# Nanobody contacts on a nuclear transport factor 2 family protein

A tyrosine on a helix, beside a stretch of strand rich in glutamates, distinguishes this site on a nuclear transport factor 2 family protein from *Pseudorhodoplanes* sp. All structures and binding effects described here are predicted, and none is measured.

Target sequence: MAEPVSRADVQAFYEALASRDPVRLAHCLADDVEWLMSGPVEIFSFCGYRRGKAAVVDYMARLVPSMFAVKRFEPEEIVIDGDKAAIINNIASVQKDTGRILTYQTAIFVVFSGGKVISLKGVADTFGMAEQLVGHLIDPYFCATVAAPKDVVTL

Starting nanobody: QVQLQESGGGLEQAGDSLRLSCAASGLSSSIYGSGWFRQAPGKEREFVAYINVSGSKIYYTNSVKGRFTISRDNAKNTVYLQMNSLKPEDTAVYYCARIFFPLNVHDPDDYDYWGQGTQVTVSS

Here is the predicted structure of the unmutated complex.
């Protein structure tokens, strides 16, 4: 029977992420952690699958901070059930090479064992992020070969 | 290592204004929401105001709505409480606090870090 994750475990993980300290982050991860951030890896090098503590630490404590200065990483919604936490995050960061501000949401499912993260799966608004990274709207009619639904509401 | 320090308390007359500040150190401003609580003599600590990281969600207890304004400066890791139209009933020690799990922002037991408090006294 899997041991329930505590609020303290989730909080420690978030503090480690916010610190960008590779030692603190490594302490929160299982040796064989699986980490998936869904998205187009050809556009977002921080997307894709990584396995193992060393790979995730390099990704989150070196690669991501090399590109972005995180200004907000606020857990808006948190549901804890058993060994799992589901979290919606509001994120703001500054792209280091342009000074552009990126604001977006992510949804992540995190599985814990013994207070350590063994699995993280996440999705983000990667289209909105892409427009912010390039600094202009992406032509929505690029996908004109797939007709847009007539009832789509502009958000 | 985490430290929250309130300042700006004092003795005021009813109808006056006062601004409280709460500077934080050792704590990321990027993941914690902020709250103000107060404790009057002989009473339990009660919720006053809350502001999330972005400032997009703000909540006040009913007795201070329209008189008090919470705000934050994330670059300085500081939260403010502007207290206008003070009443003798506002007399209390005011505490700032930080919360990670923002589901029960009015509940003092859900807050993770607390300041030492600053006294506000309002004479009639």
């Amino acid at each position: 029977m899997a041991e329930p994750v505590s609020r303290a475990d989730v909080q420690a993980f978030y503090e480690a992420l916010a610190s960008r300290d590779p030692v603190r982050l490594a302490h929160c991860l299982a040796d064989d952690v699986e980490w998936l951030m869904s998205g187009p890896v050809e556009i977002f090098s921080f997307c894709g699958y990584r396995r193992g503590k060393a790979a995730v630490v390099d990704y989150m404590a070196r690669l991501v901070p090399s590109m972005f200065a995180v200004k907000r990483f606020e857990p808006e919604e948190i549901v804890i059930d058993g060994d799992k936490a589901a979290i919606i995050n509001n994120i703001a960061s500054v792209q280091k090479d342009t000074g552009r501000i990126l604001t977006y949401q992510t949804a992540i499912f995190v599985v814990f064992s013994g207070g350590k993260v063994i699995s993280l799966k996440g999705v983000a608004d990667t289209f909105g992020m892409a427009e912010q990274l390039v600094g202009h709207l992406i032509d929505p009619y690029f996908c004109a070969t797939v007709a847009a639904p007539k009832d789509v509401v502009t958000l | 290592q985490v430290q929250l320090q309130e300042s700006g308390g004092g003795l005021e007359q009813a109808g006056d204004s006062l601004r409280l500040s709460c500077a934080a150190s050792g704590l990321s401003s990027s993941i914690y929401g902020s709250g103000w609580f107060r404790q009057a003599p002989g009473k339990e600590r009660e919720f006053v105001a809350y502001i999330n990281v972005s400032g997009s969600k703000i909540y006040y207890t009913n007795s201070v709505k329209g008189r008090f304004t919470i705000s934050r400066d994330n670059a300085k890791n500081t939260v403010y409480l502007q207290m206008n139209s003070l009443k003798p009933e506002d007399t209390a020690v005011y505490y700032c606090a930080r919360i990670f799990f923002p589901l029960n922002v009015h509940d003092p037991d859900d807050y993770d870090y607390w300041g030492q408090g600053t006294q506000v006294t309002v004479s009639s």

Numbering is sequential along each chain and follows no antibody scheme. Every edit is made in the binder, on the current lead, which is initially the starting nanobody.

## CDR3 aromatics and the CDR2 edge

The mutant Ser30Ile + Phe100Tyr ranks far lower than the starting design. Originally, binder Ser30 lies against target Arg72 and shares a backbone hydrogen bond with Phe73, while binder Phe100 nestles among target Val10, Gln11, Tyr14, Pro75 and Ile78. A hydroxyl may suit that largely nonpolar patch poorly, but the mutant cannot be placed reliably and neither edit is isolated.

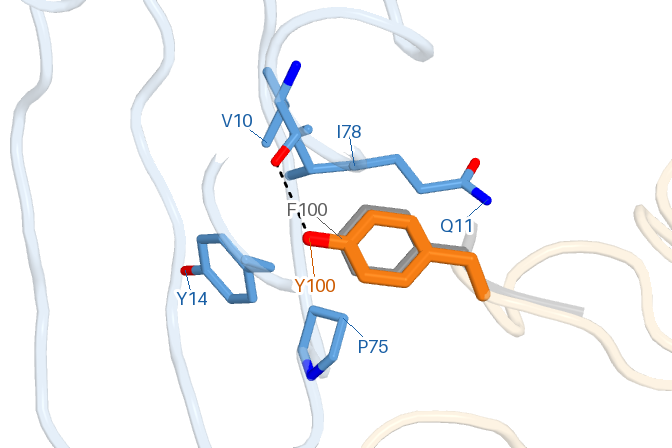
Phe100Tyr, with the old side chain in gray, the new in orange, and target Val10, Gln11, Tyr14, Pro75 and Ile78 in blue. These views use one predicted model apiece and draw its polar contacts as dashes; the description keeps to bonds found in a majority of the models.

Tyr50Phe + Lys57Arg + Phe101Leu also underperforms severely in silico. In the current lead, Tyr50 grazes target Glu74, Lys57 forms a salt bridge with target Glu76, and Phe101 covers target Arg7, Val10, Ile78 and Ile80. Leucine may be too small for that surface, although no dependable pose is available to check this.

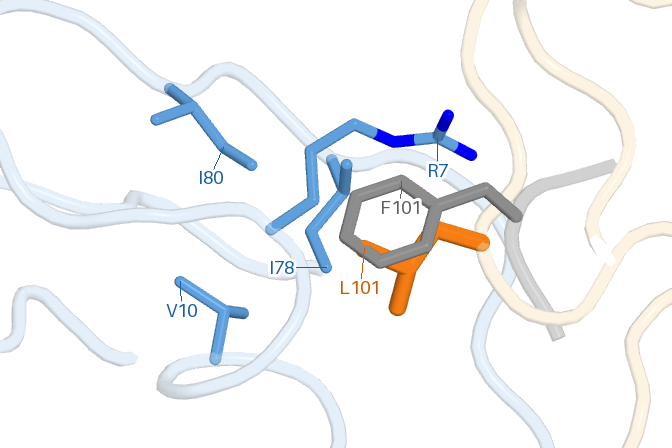
Phe101Leu beside target Arg7, Val10, Ile78 and Ile80.

Phe101Trp alone ranks about level with the current lead and is not kept. The larger ring still meets target Arg7, Ile78 and Ile80 but leaves Val10, and binder Lys57 loses its salt bridge. Another aromatic appears tolerable here without adding anything in this pose.

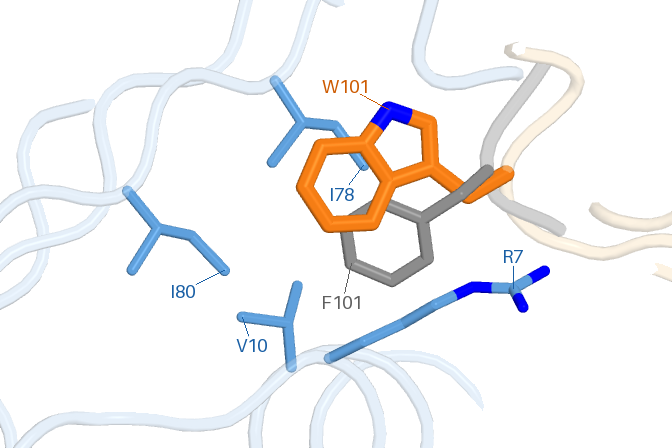
Phe101Trp with target Arg7, Val10, Ile78 and Ile80.

Tyr50Asn leaves the ranking essentially unchanged and is set aside. Only a glancing contact with target Glu74 disappears, suggesting that this tyrosine contributes little.

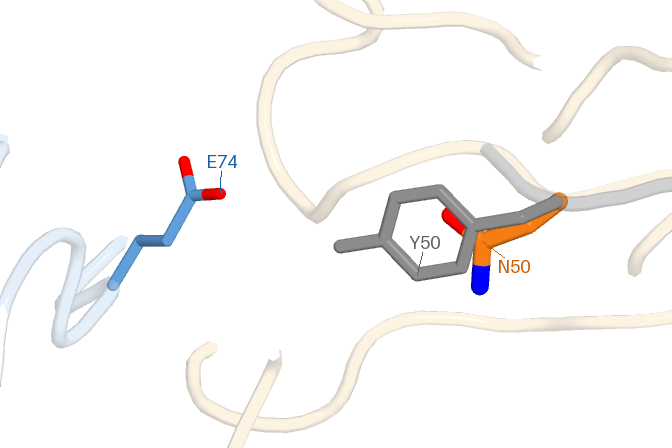
Tyr50Asn near target Glu74.

Val53Thr + Ser54Thr + Phe100Leu comes out behind in the prediction. Binder Val53 rests on target Arg72 and Glu74, bonding to the latter through its backbone, whereas Thr53 only brushes them. Position 54 stays against target Arg72. Leu100 loses target Val10 and Ile78, and the binder's Lys57 salt bridge breaks. New contacts elsewhere apparently do not compensate.

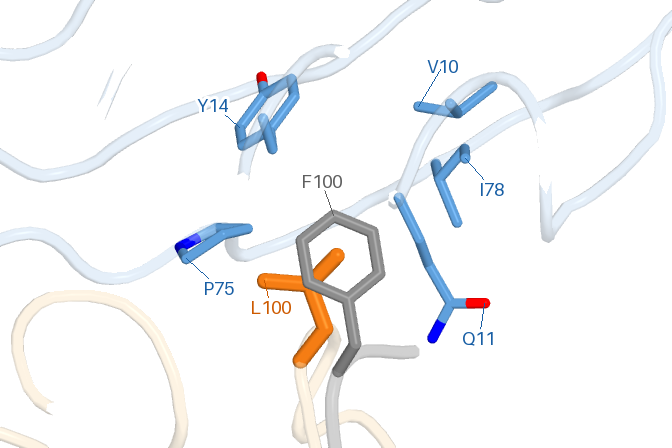
Phe100Leu among target Val10, Gln11, Tyr14, Pro75 and Ile78.

## Charged residues of the target helix

Asp110Glu outperforms the starting design in silico and becomes the current lead. Both acids form a salt bridge with target Arg7, so the contacts alone do not explain the gain. Glutamate's extra methylene may let the charges meet with less strain.

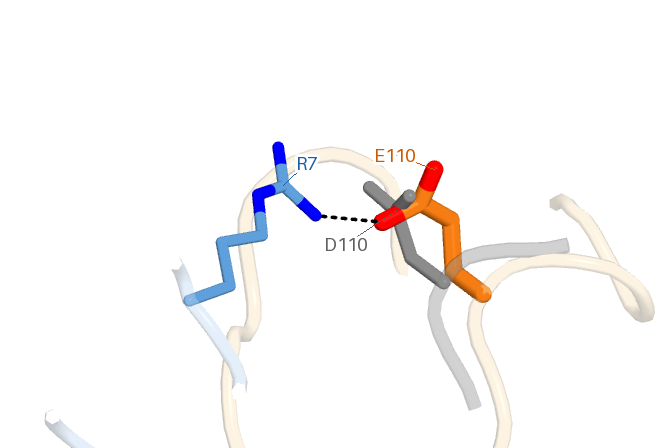
Asp110Glu opposite target Arg7.

Tyr32Phe + Phe100Arg + Leu103Phe ranks higher again, and all three edits carry forward. The pose shifts. Phe32 lacks the hydroxyl that bonded to target Gln11 and Glu15, and Arg100 trades nonpolar packing for a salt bridge with that glutamate. Where Leu103 merely grazed target Arg7, Phe103 lies across target Arg7, Gln11, Ile78 and Ile80.

CDR1 loses other contacts too, but in CDR2, Ser54 gains a hydrogen bond to target Asn90, and Ser56 bonds to target Glu76 and Asn90. The benefit plausibly comes from the whole rearrangement, with no single edit identifiable as its cause.

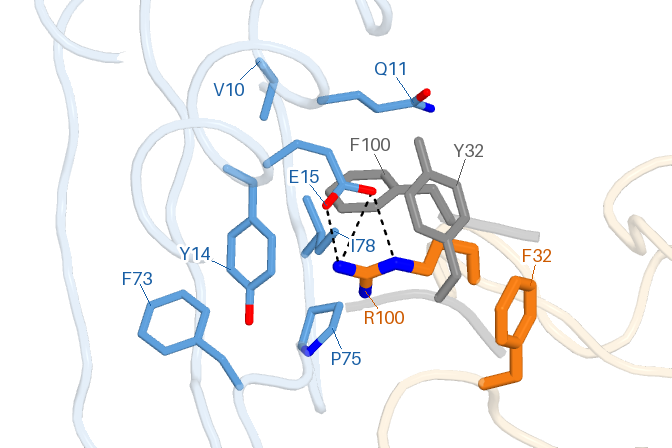
Phe100Arg + Tyr32Phe with target residues including Gln11, Tyr14, Glu15 and Pro75.

Against this new lead, Arg100Phe + Glu110Thr falls far behind in the prediction. The edits remove the partners of target Glu15 and Arg7, and no reliable pose emerges. Losing both salt bridges may leave CDR3 poorly anchored along the helix.

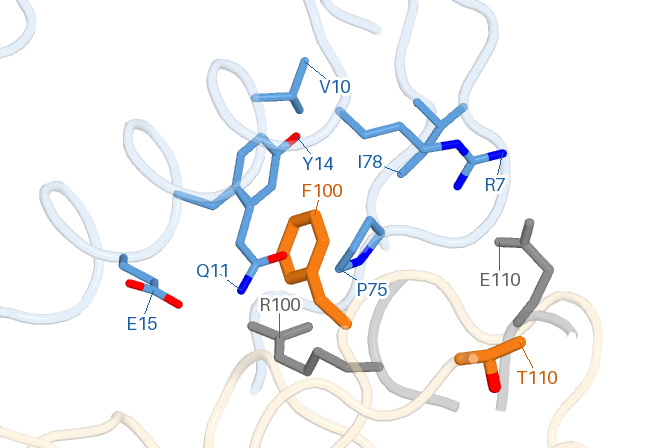
Arg100Phe + Glu110Thr with target residues including Arg7, Tyr14 and Glu15.

## CDR1, CDR2 and the helix–strand junction

Gly33Ala makes no appreciable difference to the ranking and is not retained. Neither residue contacts the target consistently, so the added methyl seems simply to be accommodated.

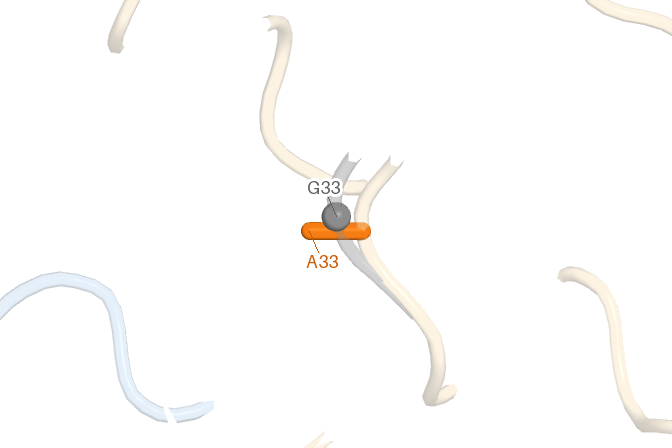
Gly33Ala, with no target residue close enough to be drawn.

With Phe101Leu + Pro102Ala, the design ranks far lower. Since the pose shift, binder Phe101 has lain against target Gln11, Tyr14, Glu15 and Ile78, with binder Pro102 on target Pro75. The mutant has no trustworthy placement. Removing a flat ring and loosening the loop could each contribute.

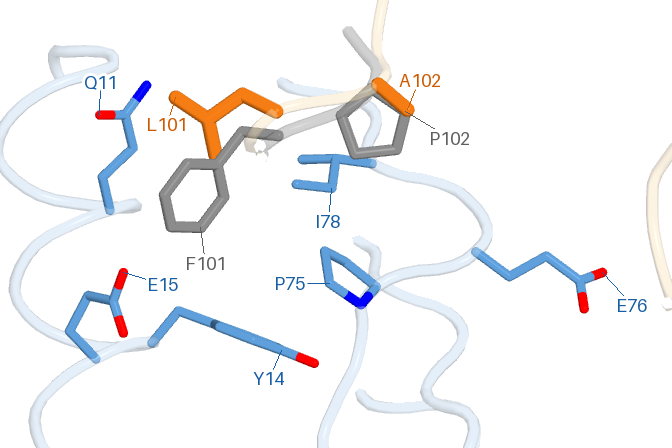
Phe101Leu + Pro102Ala laid onto the earlier design's pose, near target Gln11, Tyr14, Glu15, Pro75, Glu76 and Ile78.

Ser30Ala + Ser54Thr + Phe101Ile underperforms by a wide margin in silico. Position 30 remains peripheral. Thr54 touches target Arg72 and Asn90, but both it and binder Ser56 lose their hydrogen bonds to that asparagine. Ile101 keeps target Gln11, Tyr14 and Ile78 while losing Glu15. The missing bonds, the missing ring or both may be responsible.

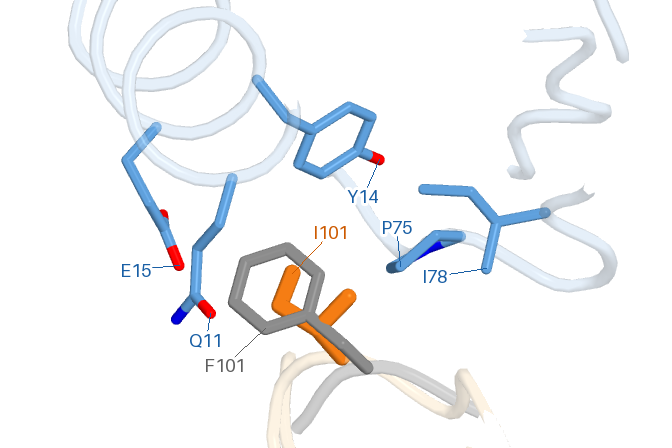
Phe101Ile beside target Gln11, Tyr14, Glu15, Pro75 and Ile78.

Asn52Asp roughly ties with the current lead, which stays in place. A hydrogen bond to target Glu74 gives way to a negative charge near target Glu76 and Glu77, and binder Val53 loses its contacts. New CDR1 contacts with target Lys71, Arg72 and Glu74 may offset the expected repulsion.

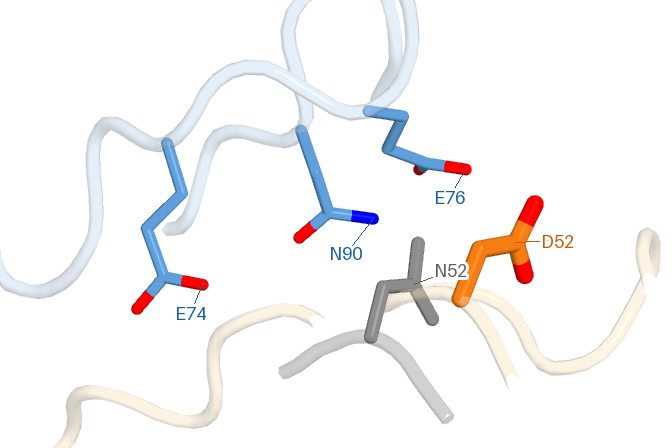
Asn52Asp near target Glu74, Glu76 and Asn90.

Ser30Thr + Phe101Trp comes out ahead in the prediction and becomes the current lead. Thr30, like serine, only skims the target. Trp101 keeps the phenylalanine's partners and adds target Pro75. Binder Ser54 gains a backbone hydrogen bond to target Glu74, although binder Arg100 loses its salt bridge. The broader ring is the likelier contributor, though it is not isolated here. When it made no difference earlier, it faced a different patch.

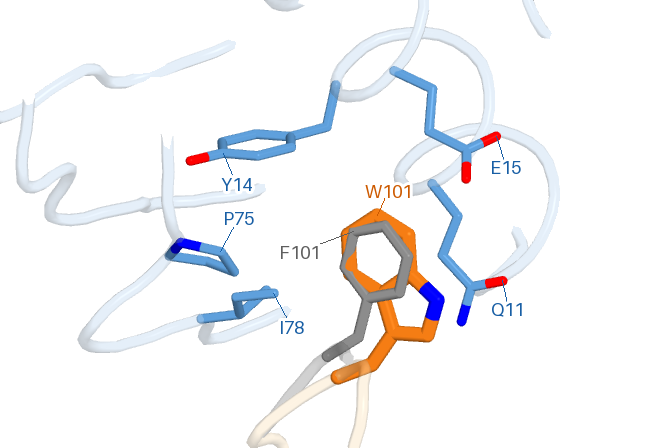
Phe101Trp with target Gln11, Tyr14, Glu15, Pro75 and Ile78.

Phe32Tyr + Arg100Phe, which restores two starting residues, ranks far lower. Both positions go from little contact to much their original roles: Tyr32 bonds to target Gln11 and Glu15, and Phe100 meets target Gln11, Tyr14, Pro75 and Ile78. However, the pose shifts, and the CDR2 serines lose their bonds to target Asn90 and Glu76. The two sets of contacts appear to compete.

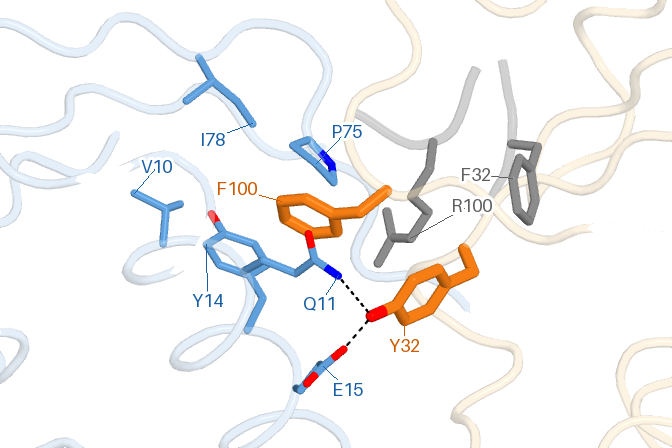
Arg100Phe + Phe32Tyr among target Val10, Gln11, Tyr14, Glu15, Pro75 and Ile78.

## The flanks at target Ile80 and Asn90

Tyr59Gln + Phe103Trp outperforms the current lead in silico, and both edits are kept. Position 59 gives up a faint contact with target Glu77. Trp103 retains target Arg7, Ile78 and Ile80, adds Val10, Gln11 and Val79, and forms a hydrogen bond with Gln11, while binder Trp101 releases target Ile78. Indole offers a wide face and an NH donor, which probably suits this mixed surface, though the edits are not tested separately.

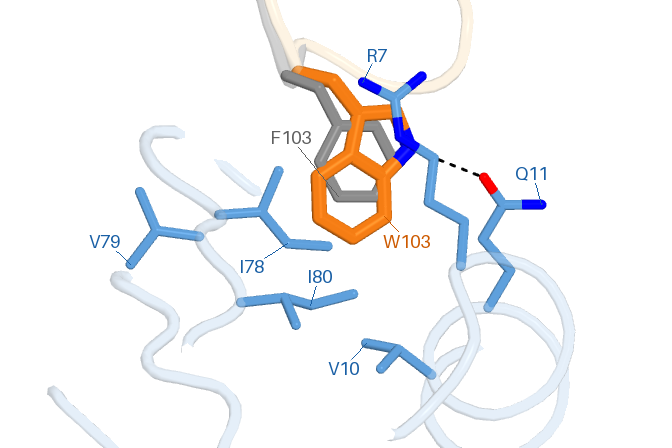
Phe103Trp against target Arg7, Val10, Gln11, Ile78, Val79 and Ile80.

The prediction puts Ser54Thr + Glu110Ile behind the current lead. Thr54 keeps the hydrogen bond to target Asn90, but both it and binder Asn52 lose their bonds to target Glu74. Ile110 cannot form a salt bridge and scarcely reaches target Arg7. Losses on either flank could account for the decline.

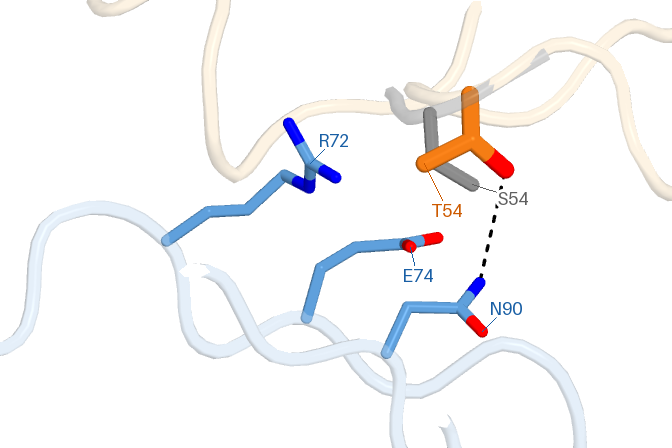
Ser54Thr near target Arg72, Glu74 and Asn90.

## The whole interface

The best design overall carries Ser30Thr + Tyr32Phe + Tyr59Gln + Phe100Arg + Phe101Trp + Leu103Trp + Asp110Glu. It ranks far higher than the starting nanobody, and its interface is predicted with confidence.

Final sequence: QVQLQESGGGLEQAGDSLRLSCAASGLSSTIFGSGWFRQAPGKEREFVAYINVSGSKIQYTNSVKGRFTISRDNAKNTVYLQMNSLKPEDTAVYYCARIRWPWNVHDPDEYDYWGQGTQVTVSS

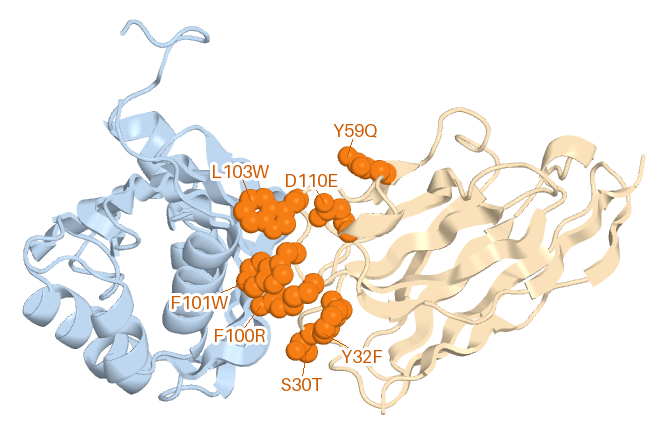
The final complex, with the target in pale blue, the binder in pale orange and side chains that differ from the start as orange spheres.

The predictions favor broad aromatic side chains in CDR3, where the target's helix meets its strand. Binder Trp101 covers target Tyr14 and Pro75, binder Trp103 covers target Val10, Ile78 and Ile80, and a proline sits between the two rings. Complementary charges flank them: Glu110 pairs with target Arg7, and Arg100 with target Glu15, a bridge present in the final model though not in every lead. In CDR2, small polar residues at 52, 54 and 56 supply hydrogen bonds to target Glu74, Glu76 and Asn90, supported by Val53 against target Arg72 and Lys57 paired with target Glu77.

The predictions disfavor mutants with an aliphatic residue at binder position 101, an uncharged one at 110, threonine at 54, or the joint return of Tyr32 and Phe100, although each warning rests on combined edits. Binder positions 33 and 50 appear indifferent to the substitutions tried.